# Mutating a minibinder against a Thermococcus CBS domain-containing protein

Target, a CBS domain-containing protein from Thermococcus: MSRDRPPKERPKLNILKLSKMPIRLVMEKNFLRLSPDDKIEKLIKELEHQTCAVVTDDDGKLLGLISIDEIINLVIPPSDYILVGLDAIKEAHFDWDRPVSDIMNPRPIILSPNDSLGYALEMMLETGIKQFPVVDKKKTVLGTFSAQSIVRILRVFVR

Starting binder: SMSKERLREIAEELFDLEAEGKYEEVRELAEKTTEENPKLKDAIAQAVEIAEFFLSDDEEVSEEEYEYHINMLVSTLEDALQ

Predicted complex (target, then binder):
Amino acid sequence: MSRDRPPKERPKLNILKLSKMPIRLVMEKNFLRLSPDDKIEKLIKELEHQTCAVVTDDDGKLLGLISIDEIINLVIPPSDYILVGLDAIKEAHFDWDRPVSDIMNPRPIILSPNDSLGYALEMMLETGIKQFPVVDKKKTVLGTFSAQSIVRILRVFVR
Amino acid sequence: SMSKERLREIAEELFDLEAEGKYEEVRELAEKTTEENPKLKDAIAQAVEIAEFFLSDDEEVSEEEYEYHINMLVSTLEDALQ
């Protein structure tokens, strides 16, 4: 009887059980929070390790999301100027004093803390959106779920 | 004394106690863990909820599933110490 080759075997990923896990158990709780009046300068200075920022009111209620897409729009020249290349970028007027509320996505797709991981992954795949605020029934932001959250989950299997 | 080996010991004890329904002992473990390292207070509470999730159905936990569950609990505790 041939014995198993244990050095190459890894625990099986139980996709069905994992897919039912509530997002609140895997979401990122250390997220960048901004007020709507915060300036773009503050966003740029503080966005270091996160791929998005959540804009909230004073009570922590969701007002918007600033993801990489919103940040890229700050530096991409208008389509009318694409043919002039980098010179258009050099002459662009960056208004660092604009409030982040001017550039945020005010209606991001959200997740609930009790949404399943499977639902969140399906939403990510169907929409192409890679960052979601996680918001409770009172509209309070509890965290974020992102592609980086998936990496953290998968890291369990390489340990 | 917050080595990975120590965190794994806590995770295994937590999961085994939850699986046996010894909820008072789970609470005591969480209190002792918080006393050992206050940074683990929220993480141990979250680890308890994760263990409850993994144990919520009636299915037996295979040895492969056990290892996966423990690794998830350890990861939850480790993240709090970063």
């Amino acid at each position: 009887m041939s014995r198993d080759r244990p050095p190459k075997e890894r625990p099986k990923l139980n996709i069905l059980k994992l897919s039912k896990m509530p997002i609140r158990l895997v979401m990122e709780k250390n997220f960048l929070r901004l007020s709507p009046d915060d300036k773009i300068e503050k966003l740029i200075k503080e966005l270091e390790h996160q791929t998005c920022a959540v804009v909230t009111d004073d009570d922590g209620k969701l007002l918007g999301l600033i993801s990489i897409d919103e940040i890229i729009n700050l530096v991409i020249p208008p389509s009318d100027y694409i043919l002039v290349g980098l010179d258009a970028i050099k002459e662009a007027h960056f208004d660092w004093d604009r409030p982040v509320s001017d550039i945020m996505n005010p209606r991001p797709i959200i997740l609930s803390p009790n949404d399943s991981l499977g639902y969140a992954l399906e939403m990510m795949l169907e929409t192409g959106i890679k960052q979601f605020p996680v918001v409770d029934k009172k509209k309070t932001v509890l965290g974020t779920f992102s592609a980086q959250s998936i990496v953290r989950i998968l890291r369990v299997f390489v340990r | 004394s917050m080595s990975k080996e120590r965190l794994r010991e806590i995770a295994e004890e937590l999961f085994d106690l939850e699986a046996e329904g010894k909820y008072e002992e789970v609470r005591e473990l969480a209190e002792k863990t918080t006393e050992e390292n206050p940074k683990l207070k929220d993480a141990i509470a979250q680890a308890v909820e994760i263990a409850e999730f993994f144990l919520s159905d009636d299915e037996e936990v295979s040895e492969e599933e056990y290892e996966y569950h423990i690794n998830m609990l350890v990861s939850t505790l480790e993240d709090a110490l970063q």

All structures and binding effects here were predicted, not measured, and may be mistaken.

## Round 1: E to Q at position 49, F to W at position 54

When these helix 3 mutations were introduced, the predicted complex was about as tight as before. Binder Q49 lost the salt bridge to target R24, while the larger W54 added packing on target L18. Loss and gain may have cancelled, and the starting design remained the current lead.

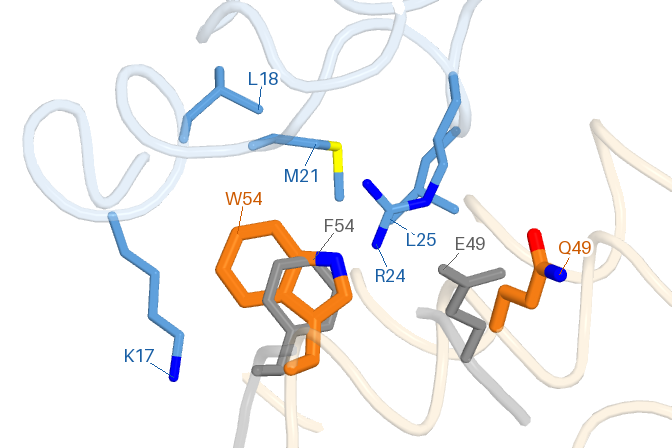
Positions 49 and 54 near target K17, L18, M21, R24 and L25, with old side chains gray, new ones orange and target residues blue. Only one of the repeated predictions is pictured each time, with dashes for its possible hydrogen bonds; the discussion ignores those that don't recur across predictions.

## Round 2: F to T at position 53

This mutation was likely a setback and was dropped. In helix 3, binder F53 had rested against target K20, M21 and P22. The variant could not be placed reliably, perhaps because small, polar threonine could not cover that patch.

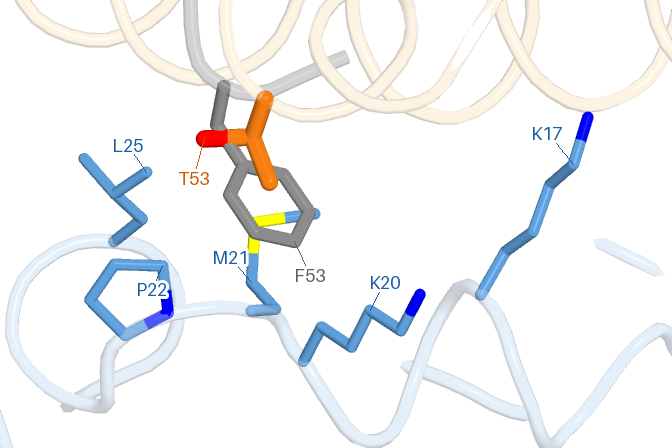
F to T at position 53, beside target K20, M21 and P22.

## Round 3: F to W at position 53, E to D at position 64

The predictions suggested that this pair left the binder about equally potent, so it was not kept. Binder W53 preserved the old packing and added target K17 and L25, while D64, in helix 4, lay against target P11. Contacts with target N14 and K29 disappeared elsewhere, possibly offsetting the broader ring.

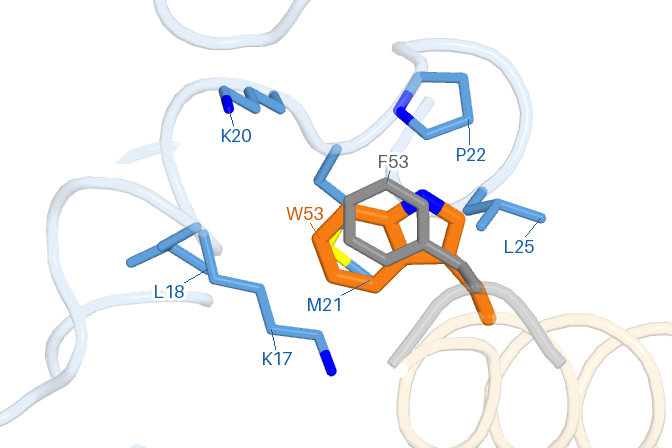
F to W at position 53, among target K17, K20, M21, P22 and L25.

## Round 4: Y to F at position 68

The F68 variant gained predicted affinity and became the current lead. Binder Y68, in helix 4, had packed against target V156 and F157; phenylalanine held both and also reached L13. Removing the hydroxyl probably suited these nonpolar neighbors.

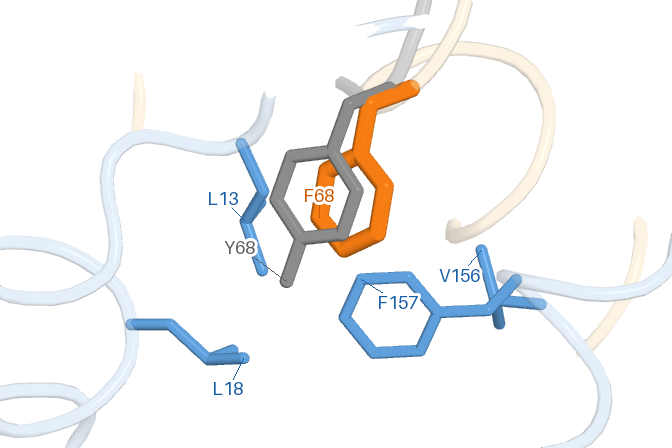
Y to F at position 68, near target L13, V156 and F157.

## Round 5: F to L at position 53

Predicted binding strength for the L53 variant seemed lower than for the current lead, which stood. Binder F53 had spanned target K17, K20, M21, P22 and L25, whereas leucine yielded no dependable binding geometry. Hydrophobicity alone apparently could not replace a broad aromatic face.

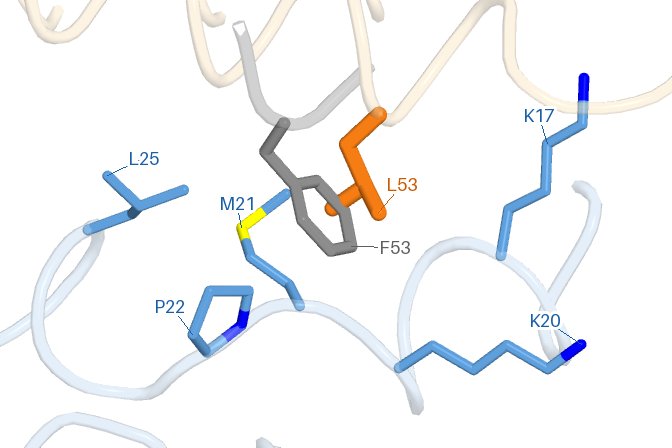
F to L at position 53, facing target K20, M21, P22 and L25.

## Round 6: E to A at position 64

Following this mutation, the modelled complex was about equally stable, and E64 stayed. That binder glutamate had leaned on target P11 and K12, while alanine only grazed P11, suggesting that these contacts contributed little.

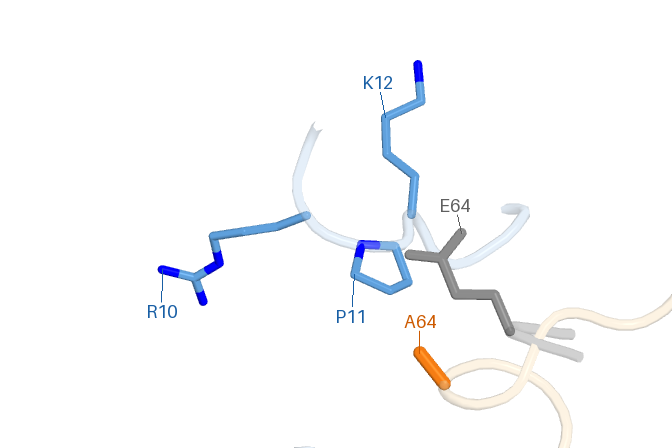
E to A at position 64, near target R10, P11 and K12.

## Round 7: F to W at position 68

When tryptophan was introduced here, the predicted complex was weaker, so F68 was retained. Binder W68 touched target F157 but lost L13 and V156, and binder M72 lost its contact with target M21. The larger ring probably fitted poorly, and new polar contacts elsewhere did not compensate.

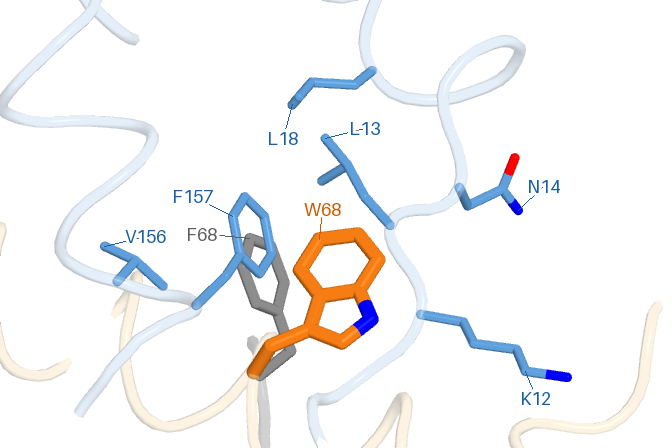
F to W at position 68, near target L13, V156 and F157.

## Round 8: L to Y at position 55

This mutation was likely a major setback and was discarded. Binder L55, in helix 3, had only brushed target K17, yet the variant had no trustworthy placement. The contacts did not explain this; tyrosine may have disturbed the binder's own packing.

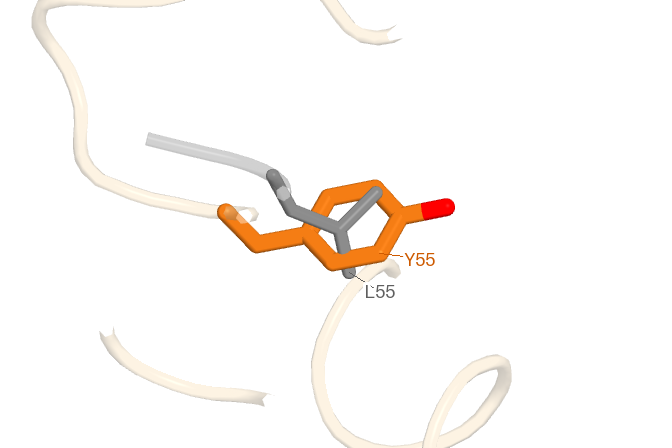
L to Y at position 55, with no target residue close enough to draw.

## Round 9: F to G at position 53

Glycine was predicted to render the binder far less potent than the current lead, and was rejected. It removed the ring that had covered the patch around target M21 and P22, and no reliable complex emerged. Its flexibility may also have destabilized helix 3.

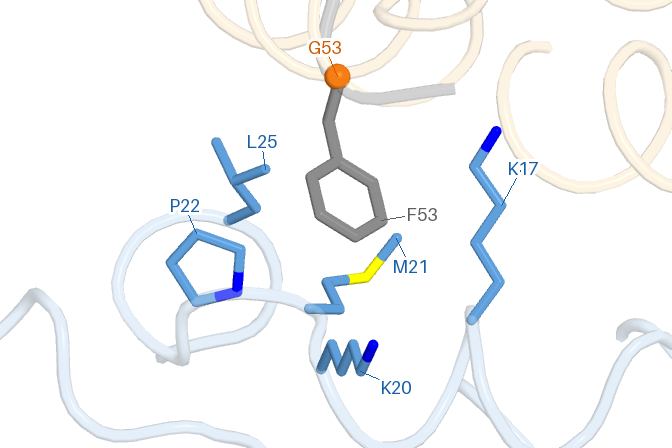
F to G at position 53, laid onto the earlier design's pose beside target K20, M21 and P22.

## Round 10: M to F at position 72

The F72 variant gained computed affinity and took over as the current lead. In helix 4, binder M72 had touched target M21 and V156, and phenylalanine extended that contact to V26. The rigid ring probably filled this hydrophobic space more completely.

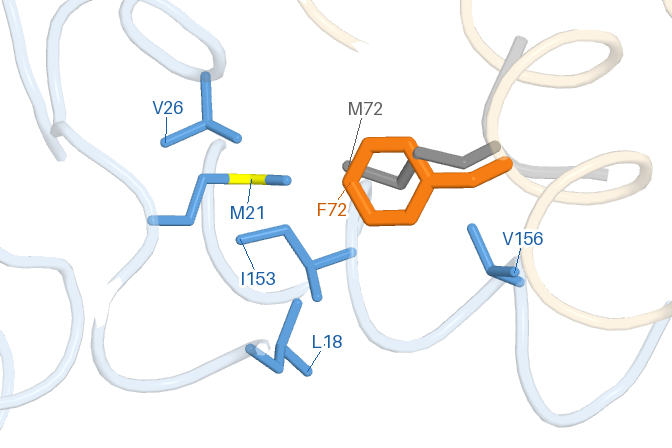
M to F at position 72, among target M21, V26 and V156.

## Round 11: F to Y at position 54, D to M at position 79

Predicted binding strength for this variant seemed far lower than for the current lead, and neither mutation survived. Binder Y54 made the same contacts as phenylalanine, with target K17 and M21. In helix 4, M79 still touched target R152 but lost aspartate's salt bridge. Either that loss or a hydroxyl in nonpolar surroundings could have been responsible.

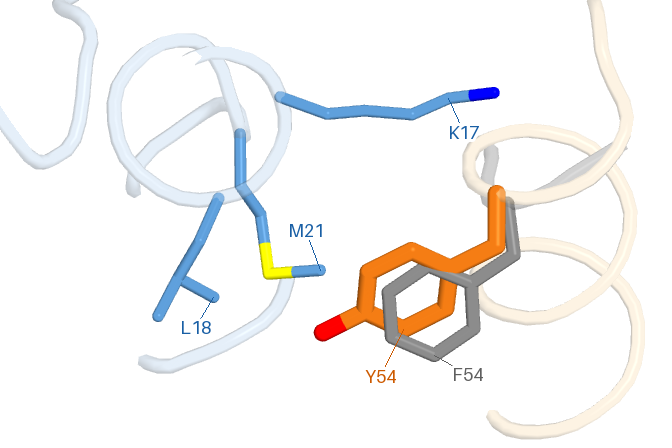
F to Y at position 54, near target K17, L18 and M21.

## Round 12: K to E at position 4, E to K at position 12

Following these helix 1 mutations, the modelled complex was more stable, and both entered the current lead. Binder K4 had placed a positive charge near target R159, whereas E4 formed a salt bridge with it. Position 12 made no persistent target contact before or after. Turning repulsion into attraction was a plausible cause, though neither mutation was tested alone.

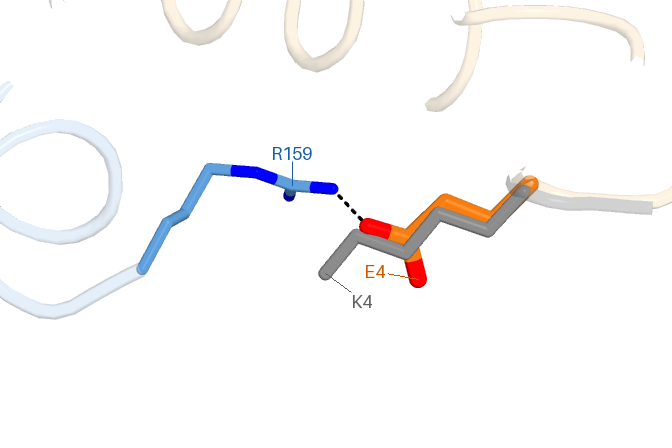
K to E at position 4, beside target R159.

## Round 13: E to Q at position 65

When glutamine was introduced, the predicted complex was essentially no different, so E65 remained. This helix 4 residue had skimmed target N14, and Q65 only skimmed K12, L13 and N14. Its charge seemed to matter little in this design.

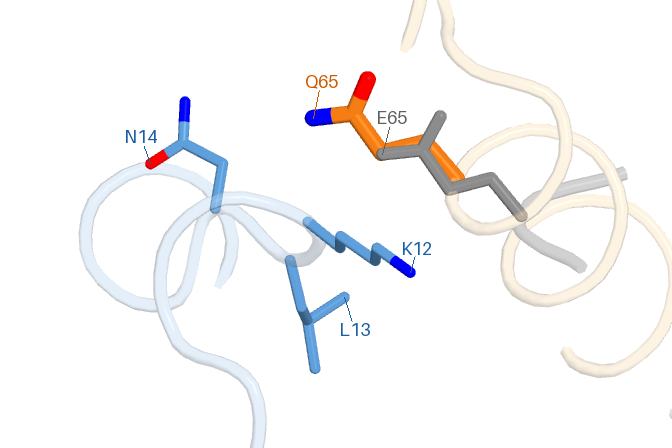
E to Q at position 65, near target K12, L13 and N14.

## Round 14: F to L at position 72

This mutation was likely a large setback and was not adopted. Binder L72 held target V156 but lost M21 and V26, and polar contacts with target R24 and K29 also vanished. Leucine apparently lacked the reach to span the site, which methionine had partly managed.

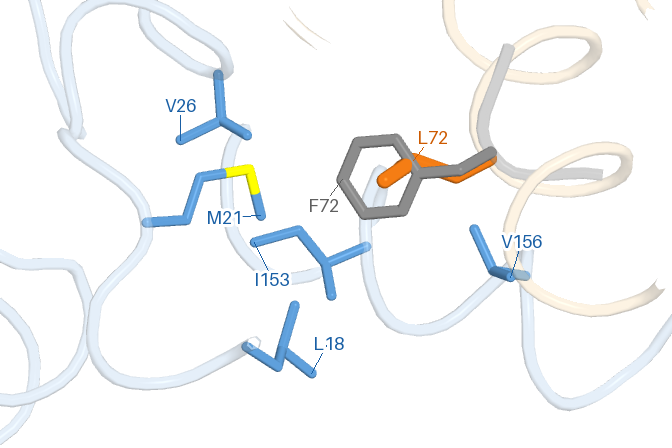
F to L at position 72, among target M21, V26 and V156.

## Round 15: Q to T at position 46, D to F at position 57

This pair was predicted to render the binder more potent, and the variant became the current lead. In helix 3, binder T46 gave up glutamine's hydrogen bonds to the target backbone at R24 and L25, but still packed on L25 and hydrogen-bonded to K29. Loop residue F57 traded a salt bridge with target K17 for packing on K17 and K20, whose long hydrocarbon stems can support a ring. The credit could not be divided.

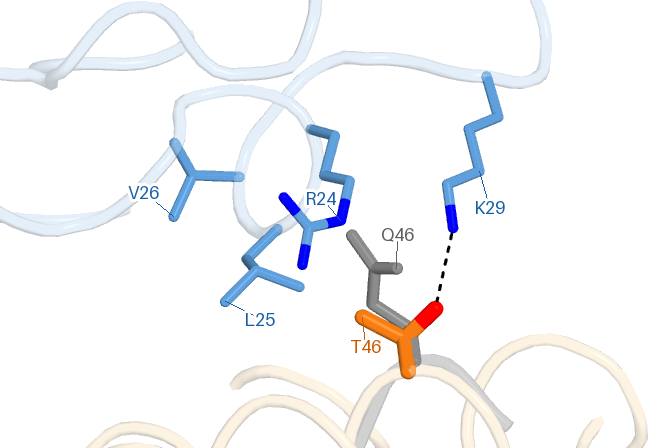
Q to T at position 46, near target R24, L25 and K29.

## Round 16: F to D at position 57, E to A at position 64

This variant roughly kept its predicted affinity, leaving the current lead in place. Binder D57 recovered the salt bridge with target K17 in place of the ring's packing, while position 64 had no lasting target contact either way. This hinted that T46 had mattered more in round 15, but the second mutation and a shift in the binder's placement left that uncertain.

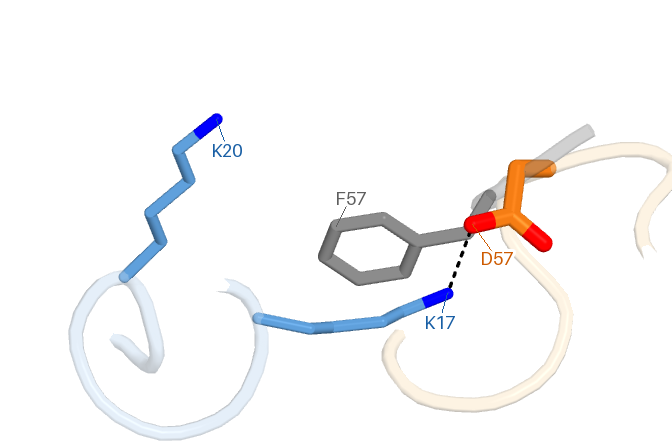
F to D at position 57, beside target K17 and K20.

## What this target wants from a binder

The best design came from round 15 and was predicted to bind far better than the start. It carried E4, K12, T46, F57, F68 and F72.

Final binder: SMSEERLREIAKELFDLEAEGKYEEVRELAEKTTEENPKLKDAIATAVEIAEFFLSFDEEVSEEEYEFHINFLVSTLEDALQ

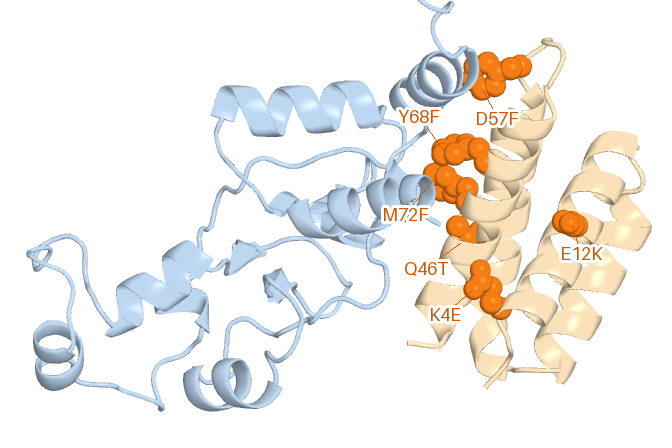
The final complex, with the target pale blue, the binder pale orange and side chains that differ from the start as orange spheres.

The predictions favored an aromatic core. Binder position 53 needed a broad ring, F or W, over target K20, M21 and P22. Phenylalanine did best at position 68, against target V156 and F157, and at position 72, bridging target M21, V26 and V156. Binder F54 added packing on target M21, while T46, E49 and I50 covered target L25.

Around that core, the models favored acidic partners for target R159, supplied by binder E4 and E78, and a hydrogen bond from T46 to target K29. Position 57 appeared to accept either a ring or an acid, and positions 64 and 65 tolerated the substitutions tried.

The predictions argued against smaller side chains at binder position 53, leucine at 72, tryptophan at 68, tyrosine at 55, Y54 combined with M79, and probably lysine at 4. Bulk seemed to help only where its shape matched the target's surface.